Designing a minibinder for the epsilon subunit of CO dehydrogenase/acetyl-CoA synthase

A tyrosine on a surface loop offers a binder two things at once: a ring to lean on and a hydroxyl for hydrogen bonding. Such a tyrosine marks the site on our target, the epsilon subunit of an archaeal CO dehydrogenase/acetyl-CoA synthase complex. All the structures and binding effects that follow are computed, and none is measured.

Target sequence: MNDIPLISWRPTMEAGPKKAIPVKPEGVAKIINRAERPSLAIGALIVENDRLIEFVDRLNKAGISIVATAHSIKYTTERVIPAYKAGIVEVTNLLTDPSWEGFDGKGKPDVLLVMAINLDLENATFESLKNYSDVKSICIDRYFMINATYSFPSLTEEIWIEYLERLCEELGV

Starting binder, a helical protein of 82 residues: GGDDDDDDEEIRRLMRAIFSGRDFTEDDLEKVLDALDLFSEEAKQNIVSEARRLNLDSEQFARFLRNVLQDFFPEDELEFLV

The predicted pose of the binder on its target:
Amino acid sequence: MNDIPLISWRPTMEAGPKKAIPVKPEGVAKIINRAERPSLAIGALIVENDRLIEFVDRLNKAGISIVATAHSIKYTTERVIPAYKAGIVEVTNLLTDPSWEGFDGKGKPDVLLVMAINLDLENATFESLKNYSDVKSICIDRYFMINATYSFPSLTEEIWIEYLERLCEELGV
Amino acid sequence: GGDDDDDDEEIRRLMRAIFSGRDFTEDDLEKVLDALDLFSEEAKQNIVSEARRLNLDSEQFARFLRNVLQDFFPEDELEFLV
């Protein structure tokens, strides 16, 4: 009998692959297009490149809800980007709480994208979501985040901006 | 290039062969992954290497590929792409 040990390949299996699958923008777009409640969490590092908040605006127009930390919320307000204000630790606690019904009360996110958050905190967030939730997490920062479900590969800043542009283009925004 | 429609048809033919139980090769897997263009090169190499390591028959391969693609396509689309 030549059965495949398919269980060992699943990202959430203790014995299977333990690292995020590196994806192109086109792959991220496919996951977003299948999501019922995609959301993007952003943090203070949004100021590192002037293009980043422009991408947040475009992703929001594609139907992705925005959650912004206290240090980043003003950038969404300035651009009139609808956003919920929450710290990433708070978002993590909510996503791991089976009774939470989302910021709008209509269901919790099934896909969480993360960008522009301190990398140590970002890694801890992905680790918690992997271990204690069913949400699919996607890192769209320029550093590969092994604890996400999917992640961009590590990229130079120039290629990273190109990836974000391709993601928005693939989503039609 | 200018043959995007031909690539889509080739993908459908390859996927249909996979789910119909036809014999296919590691080269067919590479063609499908390249045409889908969802994964980094490292990820595609890891997927192909794992399929080779497991020495899969056609039915096992269909399950493997459905598991790899499950977050990108709905299950009924994976069954009926062929």

At the outset, binder residues Asp37 to Ser40 run alongside the target's Ile21 to Lys24, while binder residues Gln70 to Phe73 meet the target's Tyr150 and its helix bearing Lys30 and Arg34. Each variant is made from the running best and compared with it.

1. Q: What is the binding outcome of D71S? A: A large predicted reduction. Asp71, in the binder's fourth helix, forms a salt bridge with target Lys136 and a hydrogen bond with target Tyr150, as well as a backbone hydrogen bond to target Arg34. With serine, the model cannot place the binder reliably. Serine is shorter and uncharged, so the loss of the carboxylate is a likely cause.

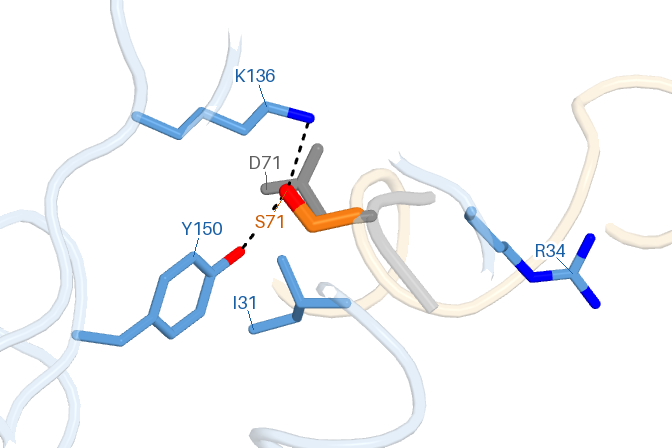
D71S beside target Arg34, Lys136 and Tyr150, with the old side chain in gray, the new one in orange and target residues in blue. Here and below, any dashes link polar atoms that lie close in one sampled model; some don't hold up in repeat predictions, and the text doesn't count them.

2. Q: Is the variant with A43K, N46E and F64S a poorer binder than the running best? A: Yes, it is predicted to be far poorer. In the binder's third helix, Ala43 rests on target Pro22 and Asn46 grazes target Trp9; in the fourth, Phe64 lies against that same tryptophan. No dependable pose remains after the replacements. Lysine could crowd the proline, and serine gives up a large nonpolar surface, but we cannot divide the blame among the three.

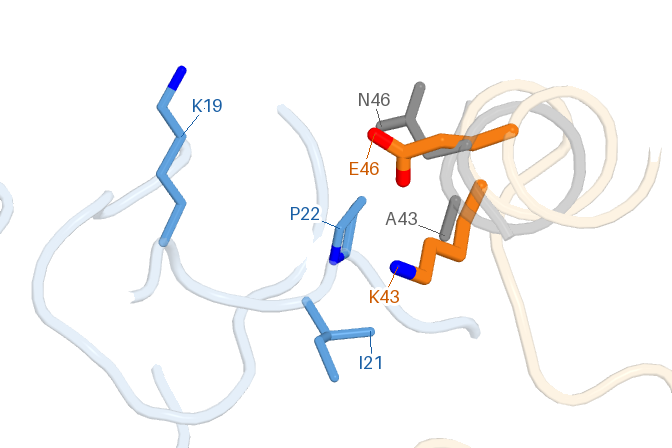
A43K and N46E with target Lys19, Ile21 and Pro22.

3. Q: Would you expect F39E to destabilise the complex? A: Yes, the complex is predicted to be less stable. Phe39, in the loop after the binder's second helix, sits against target Ile21. With glutamate, the docking becomes uncertain. An isoleucine offers a charged group no partner, so a plausible reading is that this spot needs a hydrophobic side chain.

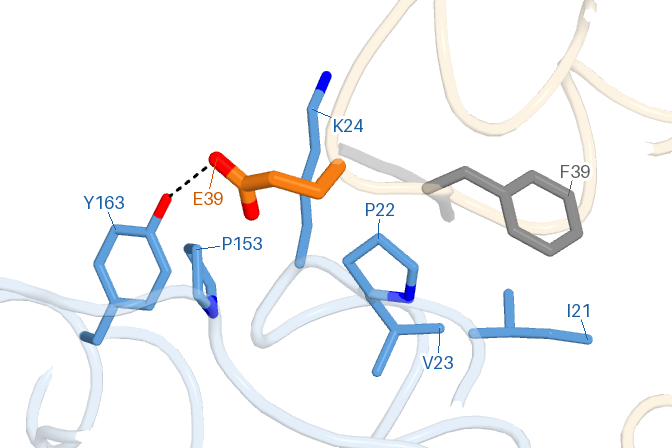
F39E near target Ile21, Pro22, Val23 and Lys24.

4. Q: If the F64Y variant were made, would it lose grip on the target? A: No, its grip is predicted to tighten. Binder Phe64 touches target Trp9, yet Tyr64 has no lasting contact with the target at all. The binder shifts: its Phe73 gains a backbone hydrogen bond to target Arg34, and its Phe72 leaves target Val23. The benefit may be indirect, since no contact of the tyrosine explains it. F64Y is carried forward into the running best.

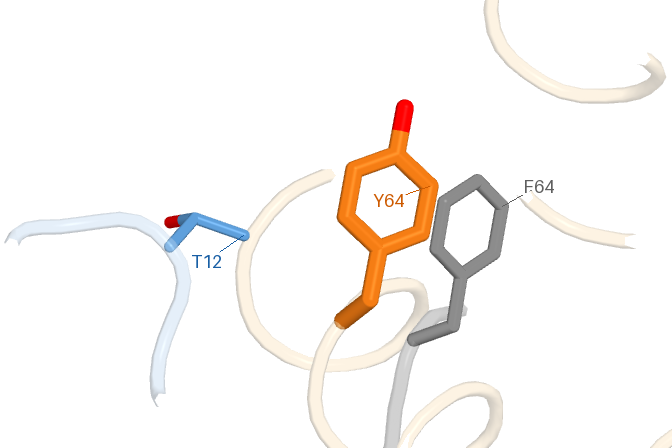
F64Y near target Thr12, with the old binder laid onto the new pose.

5. Q: How does Y64L change affinity for the target? A: It probably lowers it a great deal. Unlike the tyrosine, binder Leu64 does touch the target, at Pro11. The pose moves, adding a salt bridge from binder Asp8 to target Lys30 and packing against target Trp9 and Pro11. But hydrogen bonds from binder Ser40 to target Pro22 and from binder Phe73 to target Arg34 disappear. New contacts, then, need not mean a better design. An aromatic ring at 64 may help hold the binder's helices in a suitable arrangement.

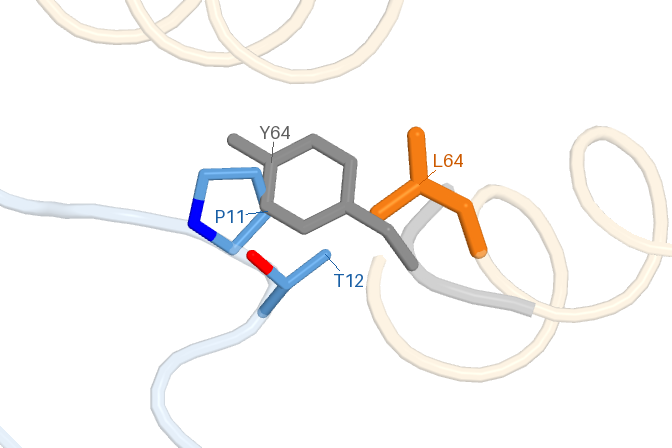
Y64L with target Pro11 and Thr12.

6. Q: Is D71E affinity-enhancing, affinity-reducing or affinity-neutral? A: Strongly affinity-reducing, by prediction. Glutamate keeps the charge with which binder Asp71 engages target Lys136 and Tyr150, and adds just one methylene group. Even so, the model finds no convincing complex. Taken with the serine result, this suggests that the site needs both the negative charge and the exact reach of aspartate.

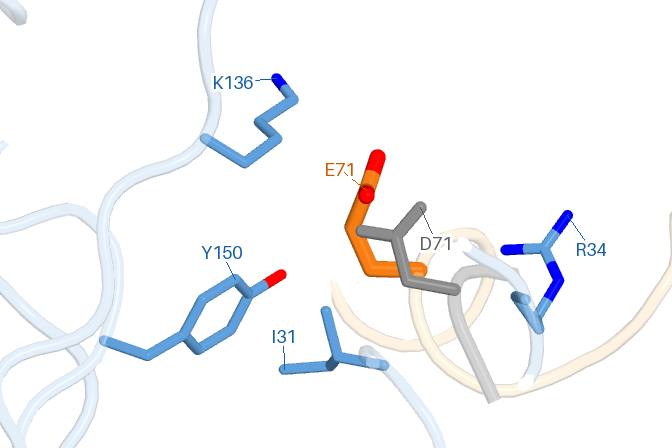
D71E among target Ile31, Arg34, Lys136 and Tyr150.

7. Q: What happens to binding with F39Y, N67Q and F73L together? A: A steep predicted drop. In the running best, binder Phe39 covers target Ile21, binder Asn67 brushes target Thr12, and binder Phe73 lies on target Lys30 while its backbone bonds to Arg34. The variant has no trustworthy pose. Each replacement looks conservative, but one adds a hydroxyl at a nonpolar contact, one lengthens a side chain and one removes a ring. Any of them could be responsible.

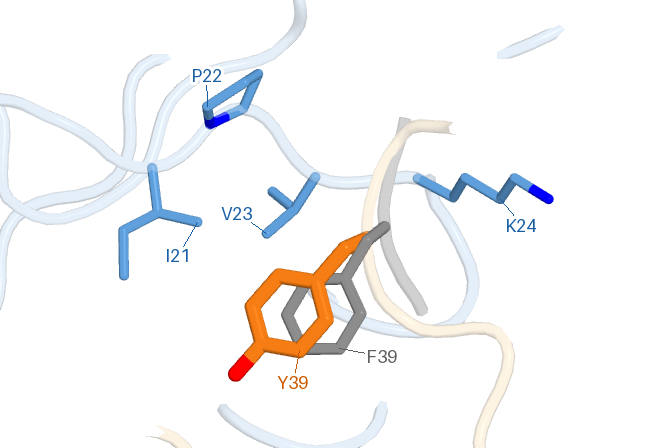
F39Y beside target Ile21, Pro22, Val23 and Lys24.

8. Q: Does the A43R variant bind the target more poorly than the running best? A: Yes, much more poorly in the prediction. The methyl group of binder Ala43 sits against target Pro22, and with arginine there the binder's placement is no longer secure. The likely reason is that the third helix passes too close to the target loop to accommodate a long, charged side chain. The earlier variant containing A43K fits that reading.

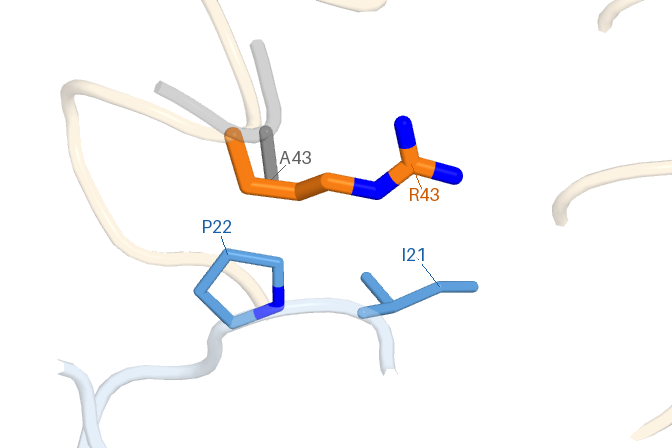
A43R near target Ile21 and Pro22, with the variant laid onto the earlier design's pose.

9. Q: Should we expect F72Y to destabilise the complex? A: Yes, it is likely to be severely destabilised. Phe72, in the binder's fourth helix, nestles among target Gly27, Lys30, Ile31 and Tyr150. Glycine's lack of a side chain leaves room on the target helix for a ring. Tyrosine yields no reliable pose, perhaps because its hydroxyl has neither space nor a partner in this snug, largely nonpolar hollow. The same replacement is favored at position 64, so the surroundings matter.

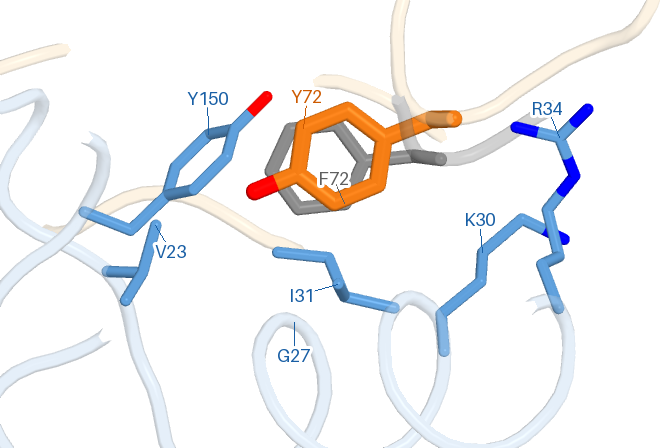
F72Y among target Val23, Gly27, Lys30, Ile31 and Tyr150.

10. Q: Would the F73N variant lose its hold on the target? A: Yes, its hold is predicted to loosen sharply. Phe73, just past the binder's fourth helix, packs against target Lys30 and makes a backbone hydrogen bond to target Arg34. Asn73 only skims Arg34, and the binder moves. Much of a lysine side chain is hydrocarbon, which a ring can cover and a small amide presumably cannot.

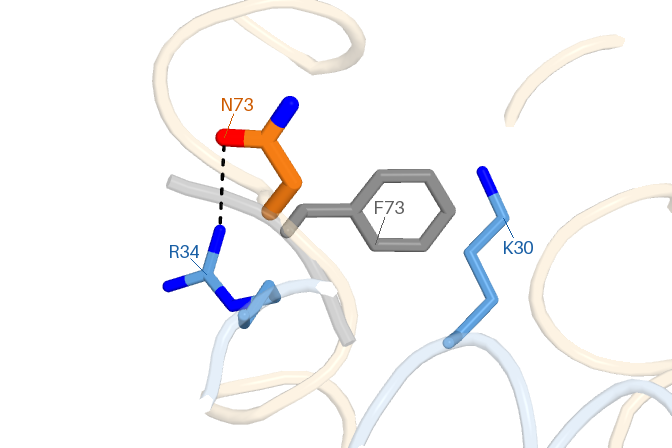
F73N with target Lys30 and Arg34.

11. Q: How do L38E, Q60L and Q70N together change affinity? A: They probably lower it greatly. Leu38, in the binder's second helix, lies on target Gly27 and Lys30 and shares a main-chain hydrogen bond with target Lys24. Binder Gln70 bonds through its backbone to target Arg34, while binder Gln60 has no persistent contact. The variant cannot be docked with confidence. A charge in place of the packed leucine is a reasonable suspect, though this variant does not isolate it.

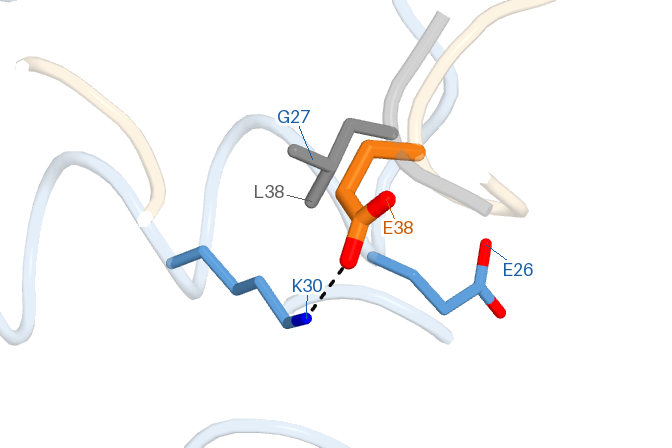
L38E beside target Glu26, Gly27 and Lys30.

12. Q: Does A43G count as affinity-enhancing, affinity-reducing or affinity-neutral? A: Affinity-enhancing, as modelled. Where binder Ala43 presses on target Pro22, Gly43 only lightly touches Ile21 and Pro22. The binder resettles: its Asp37 gains a backbone hydrogen bond to target Lys24, its Leu38 reaches target Glu26, and its Phe39 reaches target Val23. Backbone bonds from binder Asp71 and Phe73 to target Arg34 are lost. Glycine usually costs a helix some stability, but here removing the methyl may allow a closer fit, consistent with the arginine result. A43G joins F64Y in the running best.

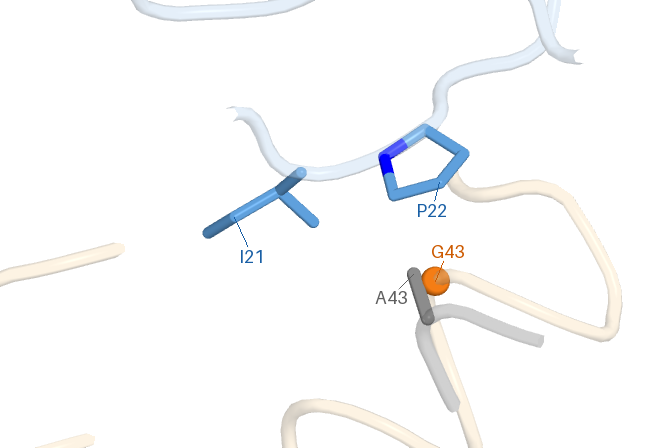
A43G with target Ile21 and Pro22.

13. Q: What does F73D do to binding? A: It brings a large predicted reduction. An acid next to target Lys30 and Arg34 might seem attractive, yet binder Asp73 forms no salt bridge. It gives up the ring's packing on Lys30 and scarcely reaches Arg34. The shifted pose also separates binder Lys44 from the like-charged target Lys24, without rescuing the design. As with asparagine, the missing nonpolar bulk is the likely problem.

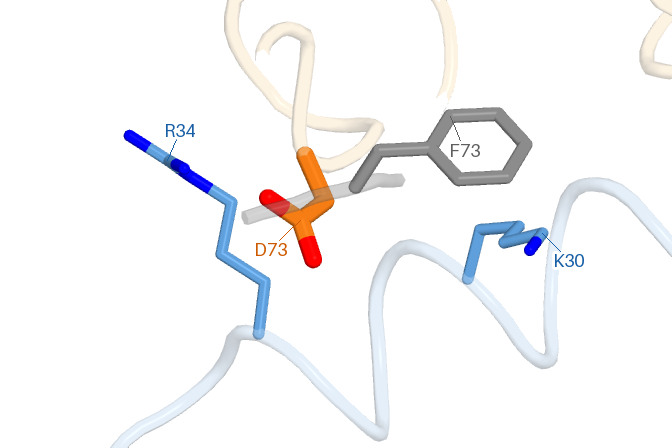
F73D with target Lys30 and Arg34.

14. Q: Is the L38K variant a weaker binder than the running best? A: Yes, it is computed to be far weaker. Binder Lys38 keeps the leucine's main-chain bond to target Lys24 and its packing on target Glu26, Gly27 and Lys30. The pose changes, however: binder Phe39 meets target Tyr150, binder Leu54 and Tyr64 meet target Met13, and binder Phe73 comes off Lys30. The contacts alone hardly explain so large a fall. A positive charge beside target Lys30, in place of a branched hydrophobe, may be the cost.

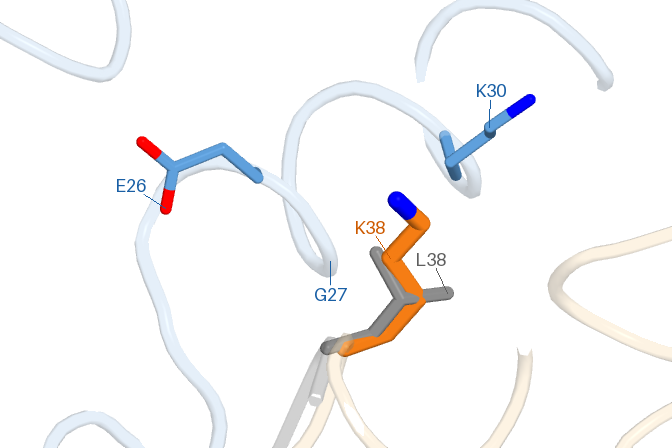
L38K beside target Glu26, Gly27 and Lys30.

15. Q: Would you expect S40A to make the complex less stable? A: No, its stability likely stays about the same. Ser40, in the binder loop, bonds to the backbone of target Pro22 through both its main chain and its hydroxyl. Alanine keeps the main-chain bond and the packing on target Pro22 and Pro153, and adds contact with target Val23, while binder Phe73 slips off target Lys30. The hydroxyl appears dispensable, or its loss is offset. The running best keeps its serine.

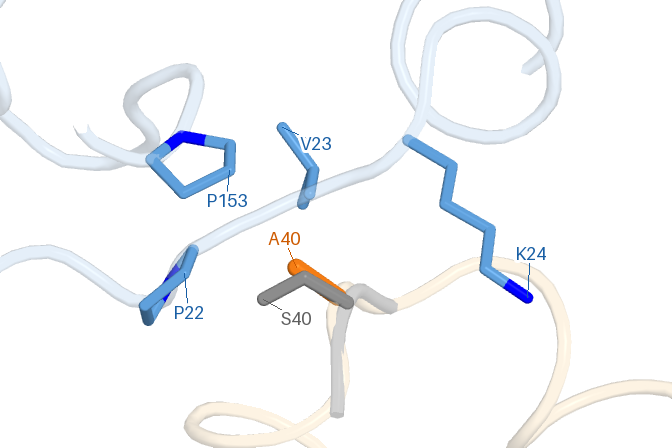
S40A with target Pro22, Val23, Lys24 and Pro153.

16. Q: If the E50P variant were made, would its grip loosen? A: No, its predicted grip is about the same. Neither glutamate nor proline at this point in the binder's third helix keeps in contact with the target. Proline can kink a helix, and the pose does shift. Binder Ile47 and Leu54 pick up target Ile21 and Trp9, while binder Ser40 and Phe73 leave target Pro153 and Lys30. These changes may roughly cancel, and the replacement is not kept.

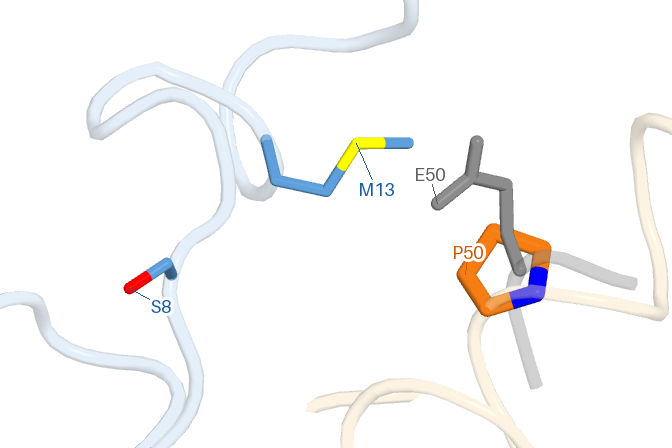
E50P with target Ser8 and Met13.

17. Q: How do D5A, D7K and N46Q together change affinity for the target? A: They probably raise it. Positions 5 and 7, in the binder's first helix, make no steady contact before or after. Binder Asn46 only grazes target Ala20 and Pro22, whereas the longer Gln46 packs on target Lys19 and hydrogen-bonds to the backbone of Ala20. Binder Ile47 and Leu54 also gain contact with target Ile21 and Met13. Glutamine's reach is an appealing explanation, but the other replacements make the binder less acidic and could contribute. All three are carried forward.

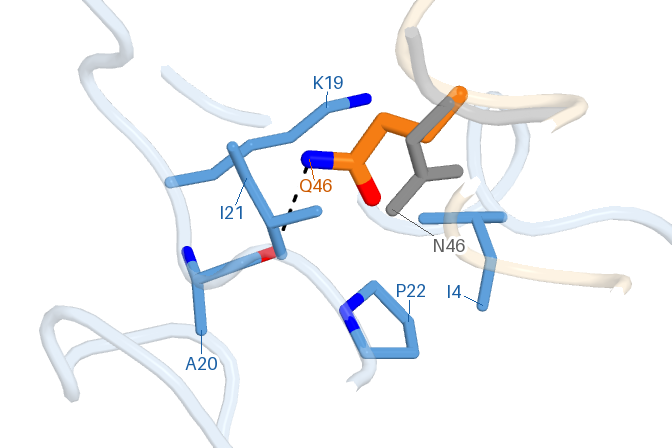
N46Q near target Lys19, Ala20, Ile21 and Pro22.

The best design overall carries D5A, D7K, A43G, N46Q and F64Y. It is predicted to bind far better than the starting design, and its interface is modelled with confidence.

Final sequence: GGDDADKDEEIRRLMRAIFSGRDFTEDDLEKVLDALDLFSEEGKQQIVSEARRLNLDSEQFARYLRNVLQDFFPEDELEFLV

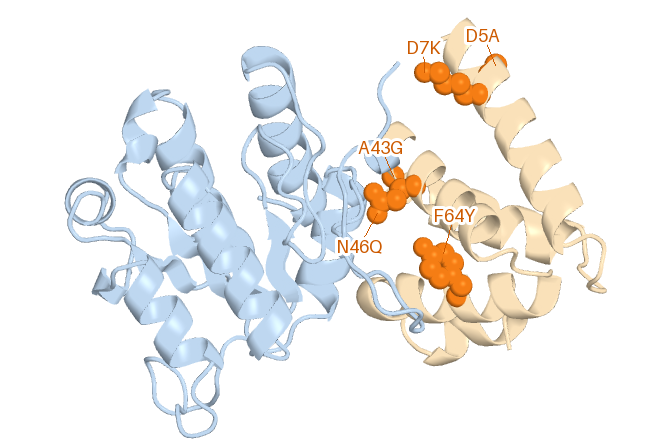
The whole final complex, with the target in pale blue, the binder in pale orange and the side chains that differ from the start as orange spheres.

What does this target want from a binder? Around its Tyr150 and neighbouring helix, the predictions favor aspartate at binder position 71, paired with target Lys136 and Tyr150, and phenylalanine at 72 and 73, against target Ile31 and Lys30. Along the target loop, they favor hydrophobic Leu38 and Phe39 on the binder, with main-chain hydrogen bonds to target Lys24 and Pro22 and a small residue, serine or alanine, at 40. They also favor glycine at binder position 43, tyrosine at 64 and, less certainly, glutamine at 46.

The predictions argue against shortening or lengthening the binder's Asp71, adding a hydroxyl at 72, putting charges at 38 or 39, or using a small polar residue at 73. They also disfavor a long basic side chain at 43 and leucine at 64. Although the site carries several lysines and an arginine, much of it appears to suit close nonpolar packing better than added charge.